# Fitting a nanobody to a helical surface of a Dialister glutamate ligase domain

The chemical problem at this site was to cover a hydrophobic patch while accommodating the charges around it. The target, a glutamate ligase domain-containing protein from Dialister, presented a mostly helical surface where leucine, isoleucine, methionine and phenylalanine lay beside glutamates and lysines. Burying nonpolar groups is generally favorable, but taking water away from a charge is costly unless the charge finds a partner.

All structures and binding outcomes here were computed, and they would need experiments to confirm them.

Target sequence: MIDDSYNANPLSMEMAFHAMRQVNGKHYFLVLGDMGELGEKEEQFHYELGKIAANIGFDGMITVGKLSRHTAMGARDAGKTNIMECTTCEDAWQRLQKMIQSGDVVLVKGSRYMHMETILELWRKSLN

Starting nanobody: EVQLVESGGGLVQAGGSLRLSCVASGISDLGGWLAWYRQPPGNERDWVATILEGQTVYADSVKGRFTVSRDNAKNTLYLQMNSLEPEDTATYYCWDARRDIWGQGTLVTVSS

Folding the sequences together gives this model.
Amino acid sequence: MIDDSYNANPLSMEMAFHAMRQVNGKHYFLVLGDMGELGEKEEQFHYELGKIAANIGFDGMITVGKLSRHTAMGARDAGKTNIMECTTCEDAWQRLQKMIQSGDVVLVKGSRYMHMETILELWRKSLN
Amino acid sequence: EVQLVESGGGLVQAGGSLRLSCVASGISDLGGWLAWYRQPPGNERDWVATILEGQTVYADSVKGRFTVSRDNAKNTLYLQMNSLEPEDTATYYCWDARRDIWGQGTLVTVSS
């Protein structure tokens, strides 16, 4: 599941988390890239997003990008574990494939310039 | 010590309306990222609606019937609930994401 639309913003991210939890699965993993064009409060919004994610619930989180490190921090401050910070989608994929198993649900989302679709492309290649 | 206090719950017949309020007591304003959740009897908390800087999103089950709003001057979050159904029966909570704090809840009962 990818939302690589024009506007990966705080509310679209929250909606995606809620939608993820509606999918029946064994474990839930988040792969989150930076949100762009948020202005002066960008670090605060990323941090609070981590609190939102923790409240909704997940079994693992991987962040991609500098701003999303604040999201990881927010989730950790809310008591979540199994959180990894990456700088590239390729590194994120390498870590993700070691964590997931059949029946798991994975949400991949970030601003368009993060090219998060790369992770799905790598996943598709691994199936062959 | 910031506390969130919900009010406005009660018994209402199906098709009726209620407006819930959530105020921050103590010294601090409500955060910018606020949500309403509800816990039906015997069930887990379900998300209802979120407001962030004037923009709102809603769970599908309440779209068109519920409206979340905020009055910054009164430091109050509102949930206007219209066309209530028995399935809306729950304890309603407000949540402040910045501080990760919940209110105590206000019970809404919708009778057939």

Numbering is sequential along each chain and follows no antibody scheme. In the starting model, the binder's Trp33 in CDR1 lay against target Pro10, Glu48, Leu49 and Ile52. Binder Trp33, Trp47 and Thr50 all hydrogen-bonded to target Glu14. CDR2 covered the area around target Leu11, while CDR3 and the framework residues Tyr37 and Trp102 met the helix carrying target Glu48, Ile52 and Asn55.

## 1. L52F

The verdict on L52F was a predicted gain in binding. In CDR2, the binder's Leu52 had rested on target Pro10, Leu11 and Phe45, and phenylalanine kept the same partners. Its broad, flat ring probably covered this nonpolar patch more fully.

Elsewhere, binder Asp100 gained a salt bridge to target Lys51, while binder Glu53 lost its bridge to target Lys41, so the effect may not have been purely local. L52F was carried forward.

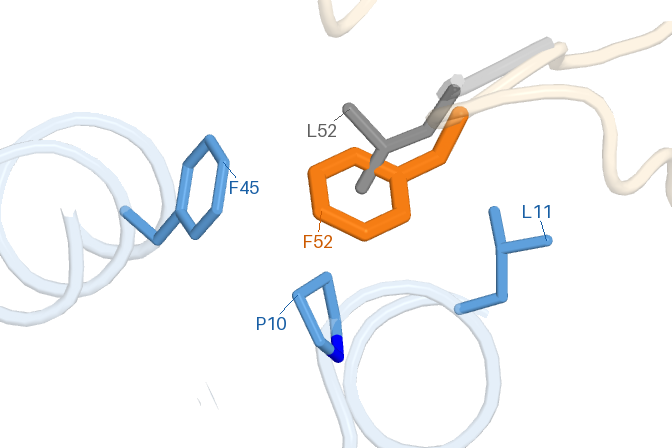
L52F beside target Pro10, Leu11 and Phe45, with the old side chain in gray, the new one in orange and target residues in blue. Dashes in these pictures mark polar contacts in a single prediction; the text follows the consensus of the predictions, so the two can differ.

## 2. V57L and A97V

Versus the best design so far, the mutant with V57L and A97V was predicted to bind better. In CDR2, Leu57 touched target Leu11 and Met15, as valine had. In CDR3, Val97 kept alanine's contact with target Ile52 and also reached target Glu48.

Both substitutions added nonpolar bulk, which may have tightened the fit. Only position 97 acquired a new partner, but neither change was tested alone, so the credit belonged to the pair. Both were kept.

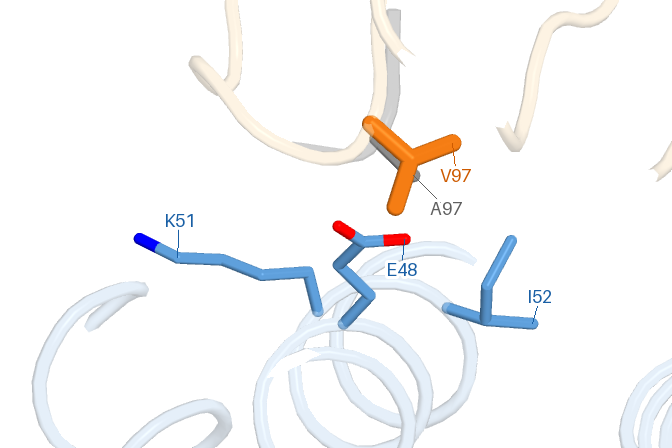
A97V with target Glu48, Lys51 and Ile52.

## 3. T50H

For T50H, the predicted call was greatly reduced binding. The binder's Thr50 in CDR2 had sat against target Glu14 and hydrogen-bonded to it. With histidine there, the nanobody could not be placed reliably on the target.

Histidine can donate a hydrogen bond too, but its ring may have been too large for a spot that suited threonine's short, hydroxyl-bearing side chain. Thr50 stayed.

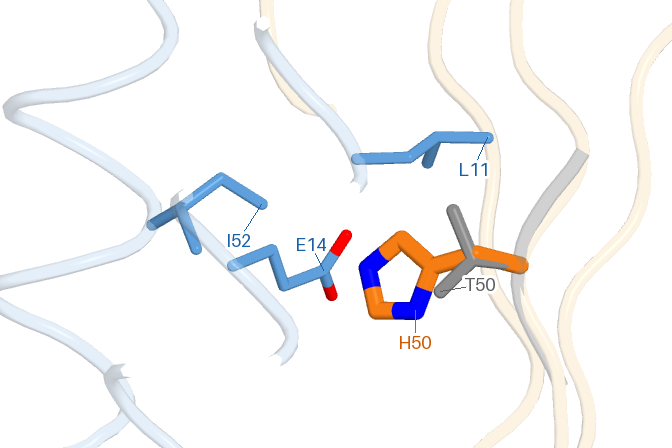
T50H with target Leu11, Glu14 and Ile52.

## 4. F52R

F52R came out as a large predicted loss. Arginine still lay against target Pro10, Leu11 and Phe45, and binder Trp33 even added a packing contact with target Glu14.

Having the same neighbors did not mean having the same chemistry. The likely cost was putting a charged guanidinium group on a hydrophobic patch with no salt bridge to compensate. The binder kept Phe52.

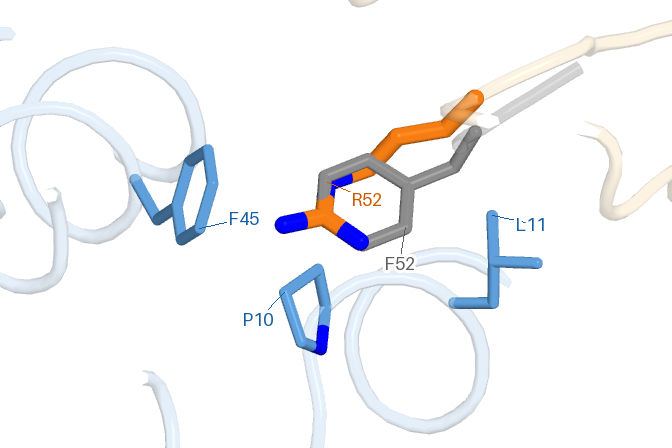
F52R with target Pro10, Leu11 and Phe45.

## 5. T56P and W95Y

Compared with the best design so far, T56P plus W95Y was predicted to bind far worse. The binder's Thr56 in CDR2 had only grazed target Leu11, whereas its Trp95 in CDR3 had spanned target Lys51, Ile52 and Asn55. The mutant gave no trustworthy bound structure.

The smaller tyrosine might have covered less of that helix, or proline might have distorted the CDR2 backbone. The two effects could not be separated, and both substitutions were dropped.

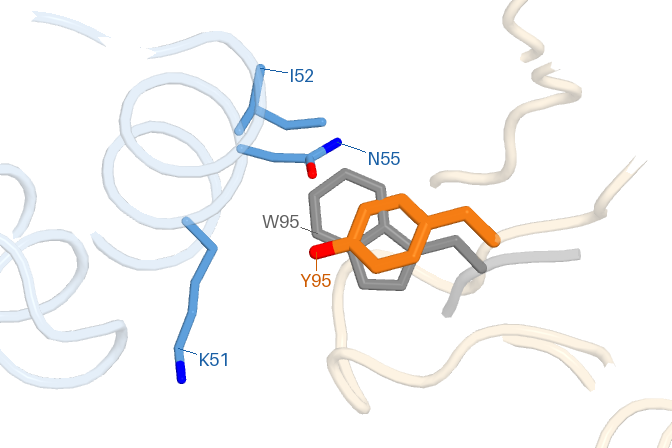
W95Y with target Lys51, Ile52 and Asn55.

## 6. T50Q and L57I

The prediction for T50Q with L57I was much weaker binding. Binder Thr50 had hydrogen-bonded to target Glu14, and binder Leu57 had covered target Leu11 and Met15. The new complex was too uncertain for its contacts to be read.

Together with T50H, this suggested that position 50 had little room for a longer side chain, even a polar one. Isoleucine's branching near the backbone could also have contributed. Neither change was kept.

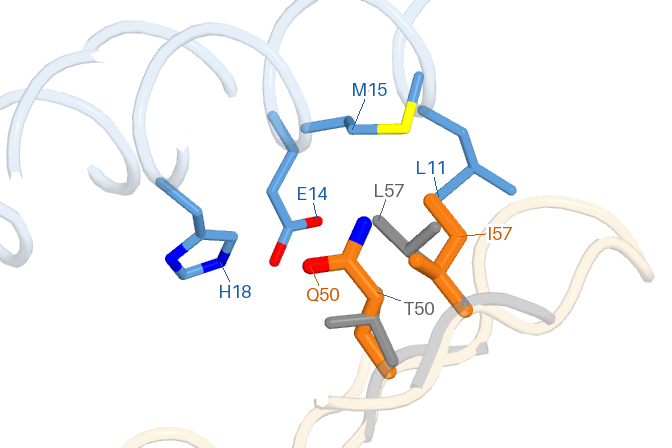
T50Q and L57I laid onto the earlier design's pose, with target Leu11, Glu14, Met15 and His18.

## 7. E53V and T56L

The verdict on E53V with T56L was a large predicted loss. Both CDR2 residues had been peripheral, with Glu53 just brushing target Lys41 and Phe45, and Thr56 just brushing target Leu11. Even so, no dependable binding arrangement emerged for the mutant.

Such light contacts did not explain the result, although a change in loop shape was possible. The pair was discarded.

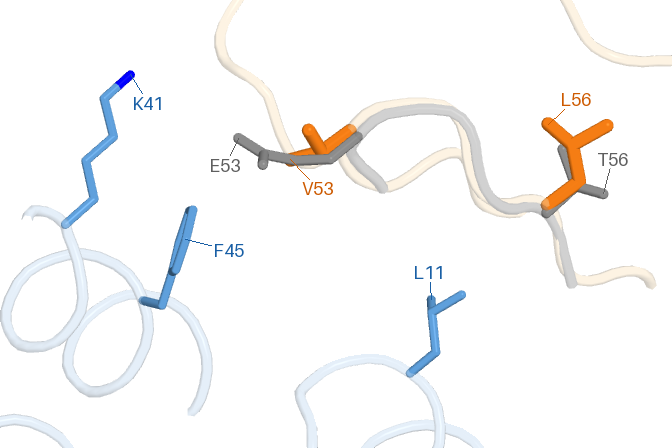
E53V and T56L with target Leu11, Lys41 and Phe45.

## 8. R98N

Against the best design so far, R98N was expected to bind far worse. The binder's Arg98 in CDR3 had stretched along target Gln44 and Glu48. Asparagine still touched Glu48 and formed a hydrogen bond to it, but no longer reached Gln44.

A neutral hydrogen bond apparently did not make up for arginine's length and its positive charge near an acidic residue. Arg98 was retained.

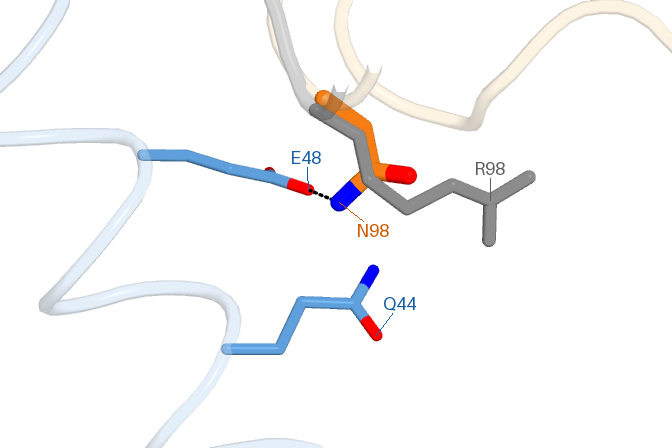
R98N with target Gln44 and Glu48.

## 9. Q55F and R98S

For Q55F with R98S, the computed call was sharply reduced binding. In CDR2, Phe55 leaned on target Leu11 as glutamine had, finding no new partner. Binder Ser98 hydrogen-bonded to target Glu48 but gave up arginine's packing along Gln44 and Glu48.

The resemblance to R98N made the shortened side chain a plausible cause, though a cost from Q55F could not be excluded. Neither went forward.

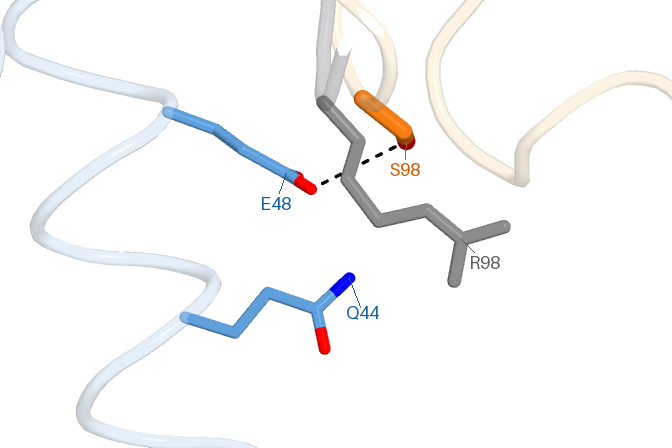
R98S with target Gln44 and Glu48.

## 10. V97T and D100F

V97T with D100F registered a large predicted loss. Binder Thr97 kept valine's contacts with target Glu48 and Ile52, but brought a hydroxyl in place of a methyl. Also in CDR3, Phe100 gave up aspartate's salt bridge to target Lys51 and spread over target Lys51, Ala54, Asn55 and Ala78.

The rest of the loop changed as well. Binder Trp95 lost its packing on target Lys51 and Ile52. Binder Arg98 left target Gln44, gaining a salt bridge to Glu48 and a backbone hydrogen bond to Lys51. The new contacts seemingly could not offset some combination of the lost ion pair, the disturbed tryptophan and the more polar position 97. Both substitutions were rejected.

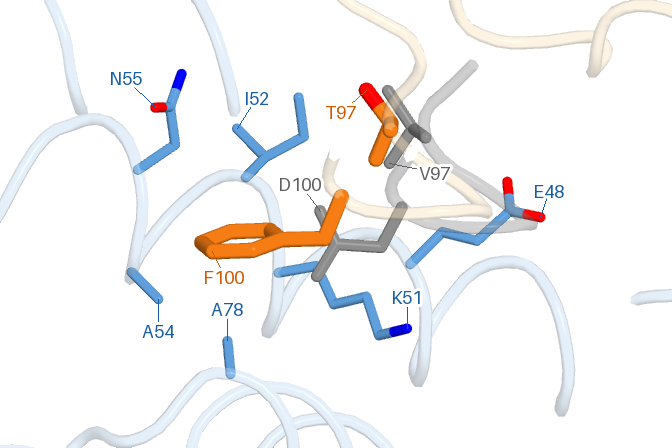
D100F and V97T with target Glu48, Lys51, Ile52, Ala54, Asn55 and Ala78.

## 11. L57E

Versus the best design so far, L57E was predicted to bind about equally well. Glutamate touched target Leu11 and Met15 just as leucine had. Target Leu11 gained a contact with binder Thr50 and lost one with binder Phe52.

Glutamate's methylene groups may have supplied the packing while its carboxylate stayed in water, which would make position 57 more exposed than position 52. With no clear gain, Leu57 remained.

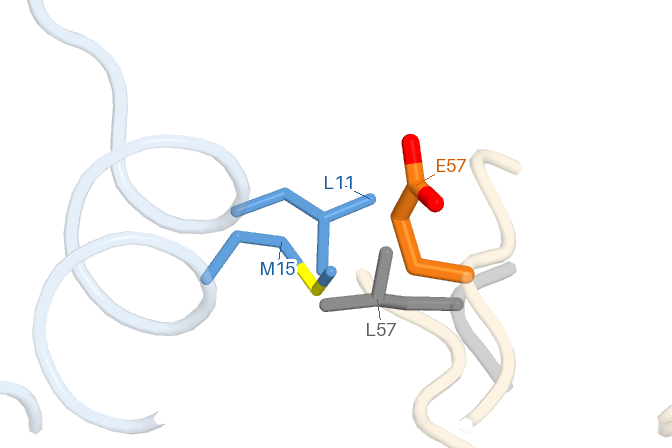
L57E with target Leu11 and Met15.

## 12. G32D and R99Y

The predicted call on G32D with R99Y was enhanced binding. In CDR1, Gly32 had made no lasting contact, whereas Asp32 formed a salt bridge with target Lys41 and rested against target Phe45. Position 99 in CDR3 had no steady target contact as either arginine or tyrosine. Next to it, binder Arg98 traded its packing on target Gln44 and Glu48 for a salt bridge to Glu48.

Pairing with Lys41 was the most visible explanation, but R99Y could have helped indirectly by influencing CDR3. Both substitutions were carried forward.

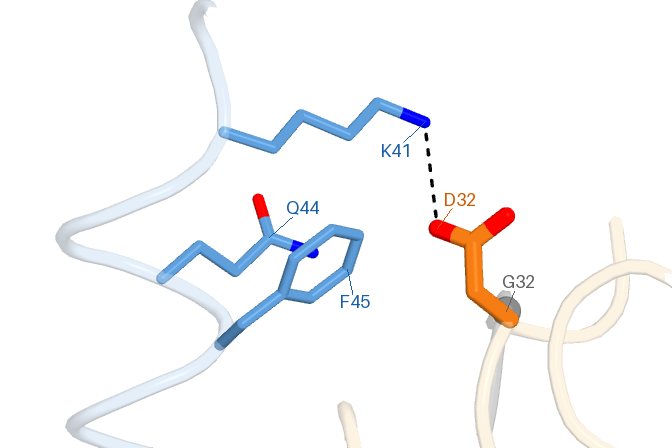
G32D with target Lys41, Gln44 and Phe45.

## 13. L57A

The computed verdict on L57A was neutral. Even alanine reached target Leu11 and Met15. The binder's framework Trp47 regained a hydrogen bond to target Glu14, while its Phe52 lost contact with target Leu11.

Those shifts may have balanced out. As with L57E, leucine's full hydrophobic bulk appeared dispensable here. The best design so far was left unchanged.

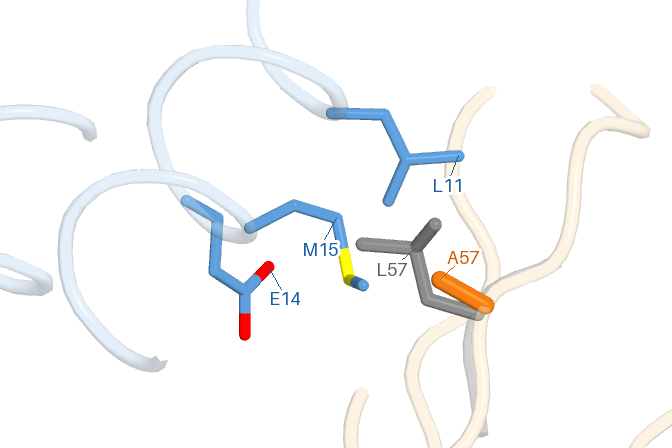
L57A with target Leu11, Glu14 and Met15.

## 14. R98D

Relative to the best design so far, R98D was modelled to bind far worse. Binder Arg98 had formed a salt bridge with target Glu48, despite lying near the positive target Lys41. Aspartate still touched Glu48, now setting one negative charge beside another. Binder Glu53 also lost its contact with target Phe45.

Turning attraction into repulsion at Glu48 probably outweighed any relief near Lys41. Arg98 stayed.

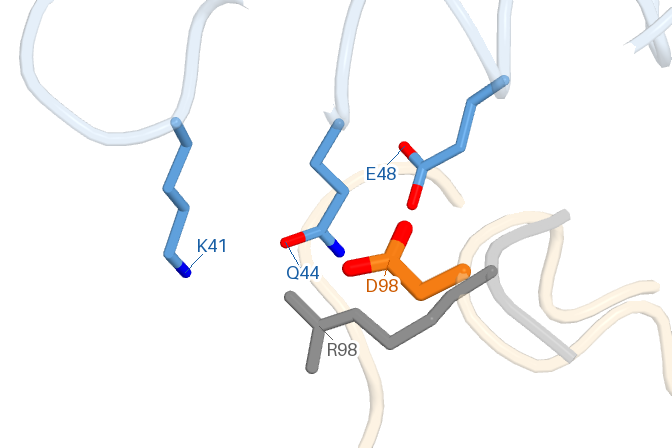
R98D with target Lys41, Gln44 and Glu48.

## 15. F52L and L57Y

F52L with L57Y was predicted to reduce binding. Binder Leu52 still met target Pro10, Leu11 and Phe45, and binder Tyr57 still met target Leu11 and Met15. Binder Trp47 picked up target Met15, while binder Asp32 lost its packing on target Phe45.

Because F52L reversed an earlier gain and position 57 had tolerated very different residues, losing the ring at 52 seemed the likelier cause. Tyr57 was not tested alone, however. Neither was adopted.

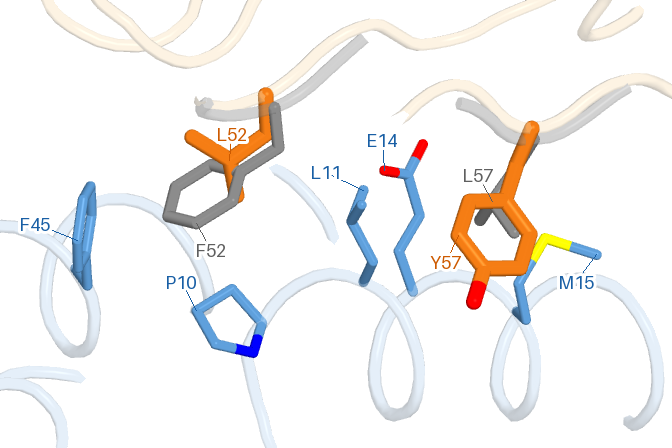
F52L and L57Y with target Pro10, Leu11, Glu14, Met15 and Phe45.

## 16. F52Y and R98K

The verdict on F52Y with R98K was a predicted loss. Binder Tyr52 kept phenylalanine's contacts with target Pro10, Leu11 and Phe45. Binder Lys98 only skimmed target Gln44 and Glu48, without arginine's salt bridge.

Both changes were conservative, yet tyrosine brought a hydroxyl to a nonpolar patch, and lysine lacked arginine's broad, hydrogen-bonding head group. Either could have been responsible, and both were dropped.

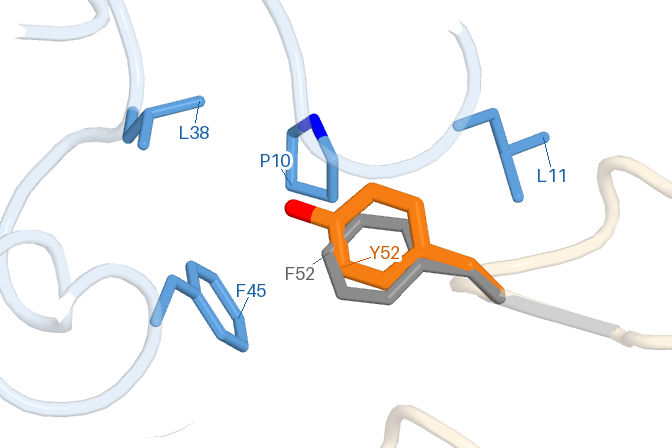
F52Y with target Pro10, Leu11, Leu38 and Phe45.

## The best design and what the target wants

The overall best was mutant 12, carrying G32D, L52F, V57L, A97V and R99Y. It was predicted to bind far better than the starting nanobody, and its interface was modelled with confidence.

Final sequence: EVQLVESGGGLVQAGGSLRLSCVASGISDLGDWLAWYRQPPGNERDWVATIFEGQTLYADSVKGRFTVSRDNAKNTLYLQMNSLEPEDTATYYCWDVRYDIWGQGTLVTVSS

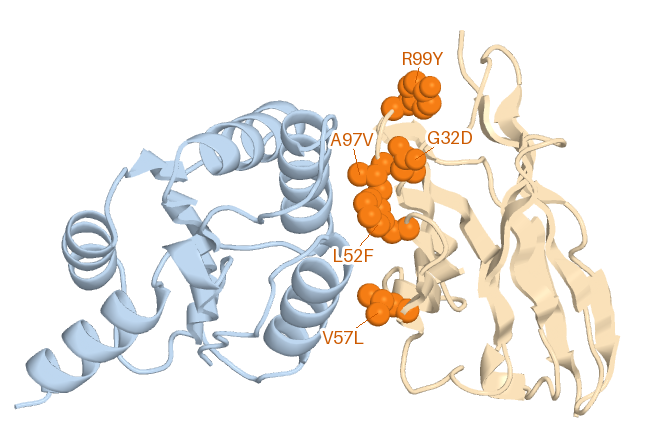
The whole final complex, with the target in pale blue, the binder in pale orange and the side chains that differ from the start as orange spheres.

The predictions favored a nonpolar center. On the binder, that meant phenylalanine at 52 over target Pro10, Leu11 and Phe45, with Trp33, Trp95 and Val97 around target Ile52. The evidence for 95 and 97 came only from paired substitutions. Binder Trp33 was never varied, nor were Trp47 on target His18 or Tyr37 and Trp102 on target Asn55, so their roles rested on contacts alone.

Around that center, the predictions favored well-matched polar partners: the binder's small Thr50 for target Glu14, its long, positive Arg98 for target Glu48, and its Asp32 and Asp100 for target Lys41 and Lys51, respectively. Binder position 57 was permissive, accepting leucine, alanine or glutamate about equally.

The clearest things to avoid in these models were a larger residue at binder position 50, arginine at 52, and a short or acidic residue at 98. Paired changes that put hydrophobic residues at 53, 55, 56 or 100 also fared badly, and touching more of the target did not by itself improve predicted binding.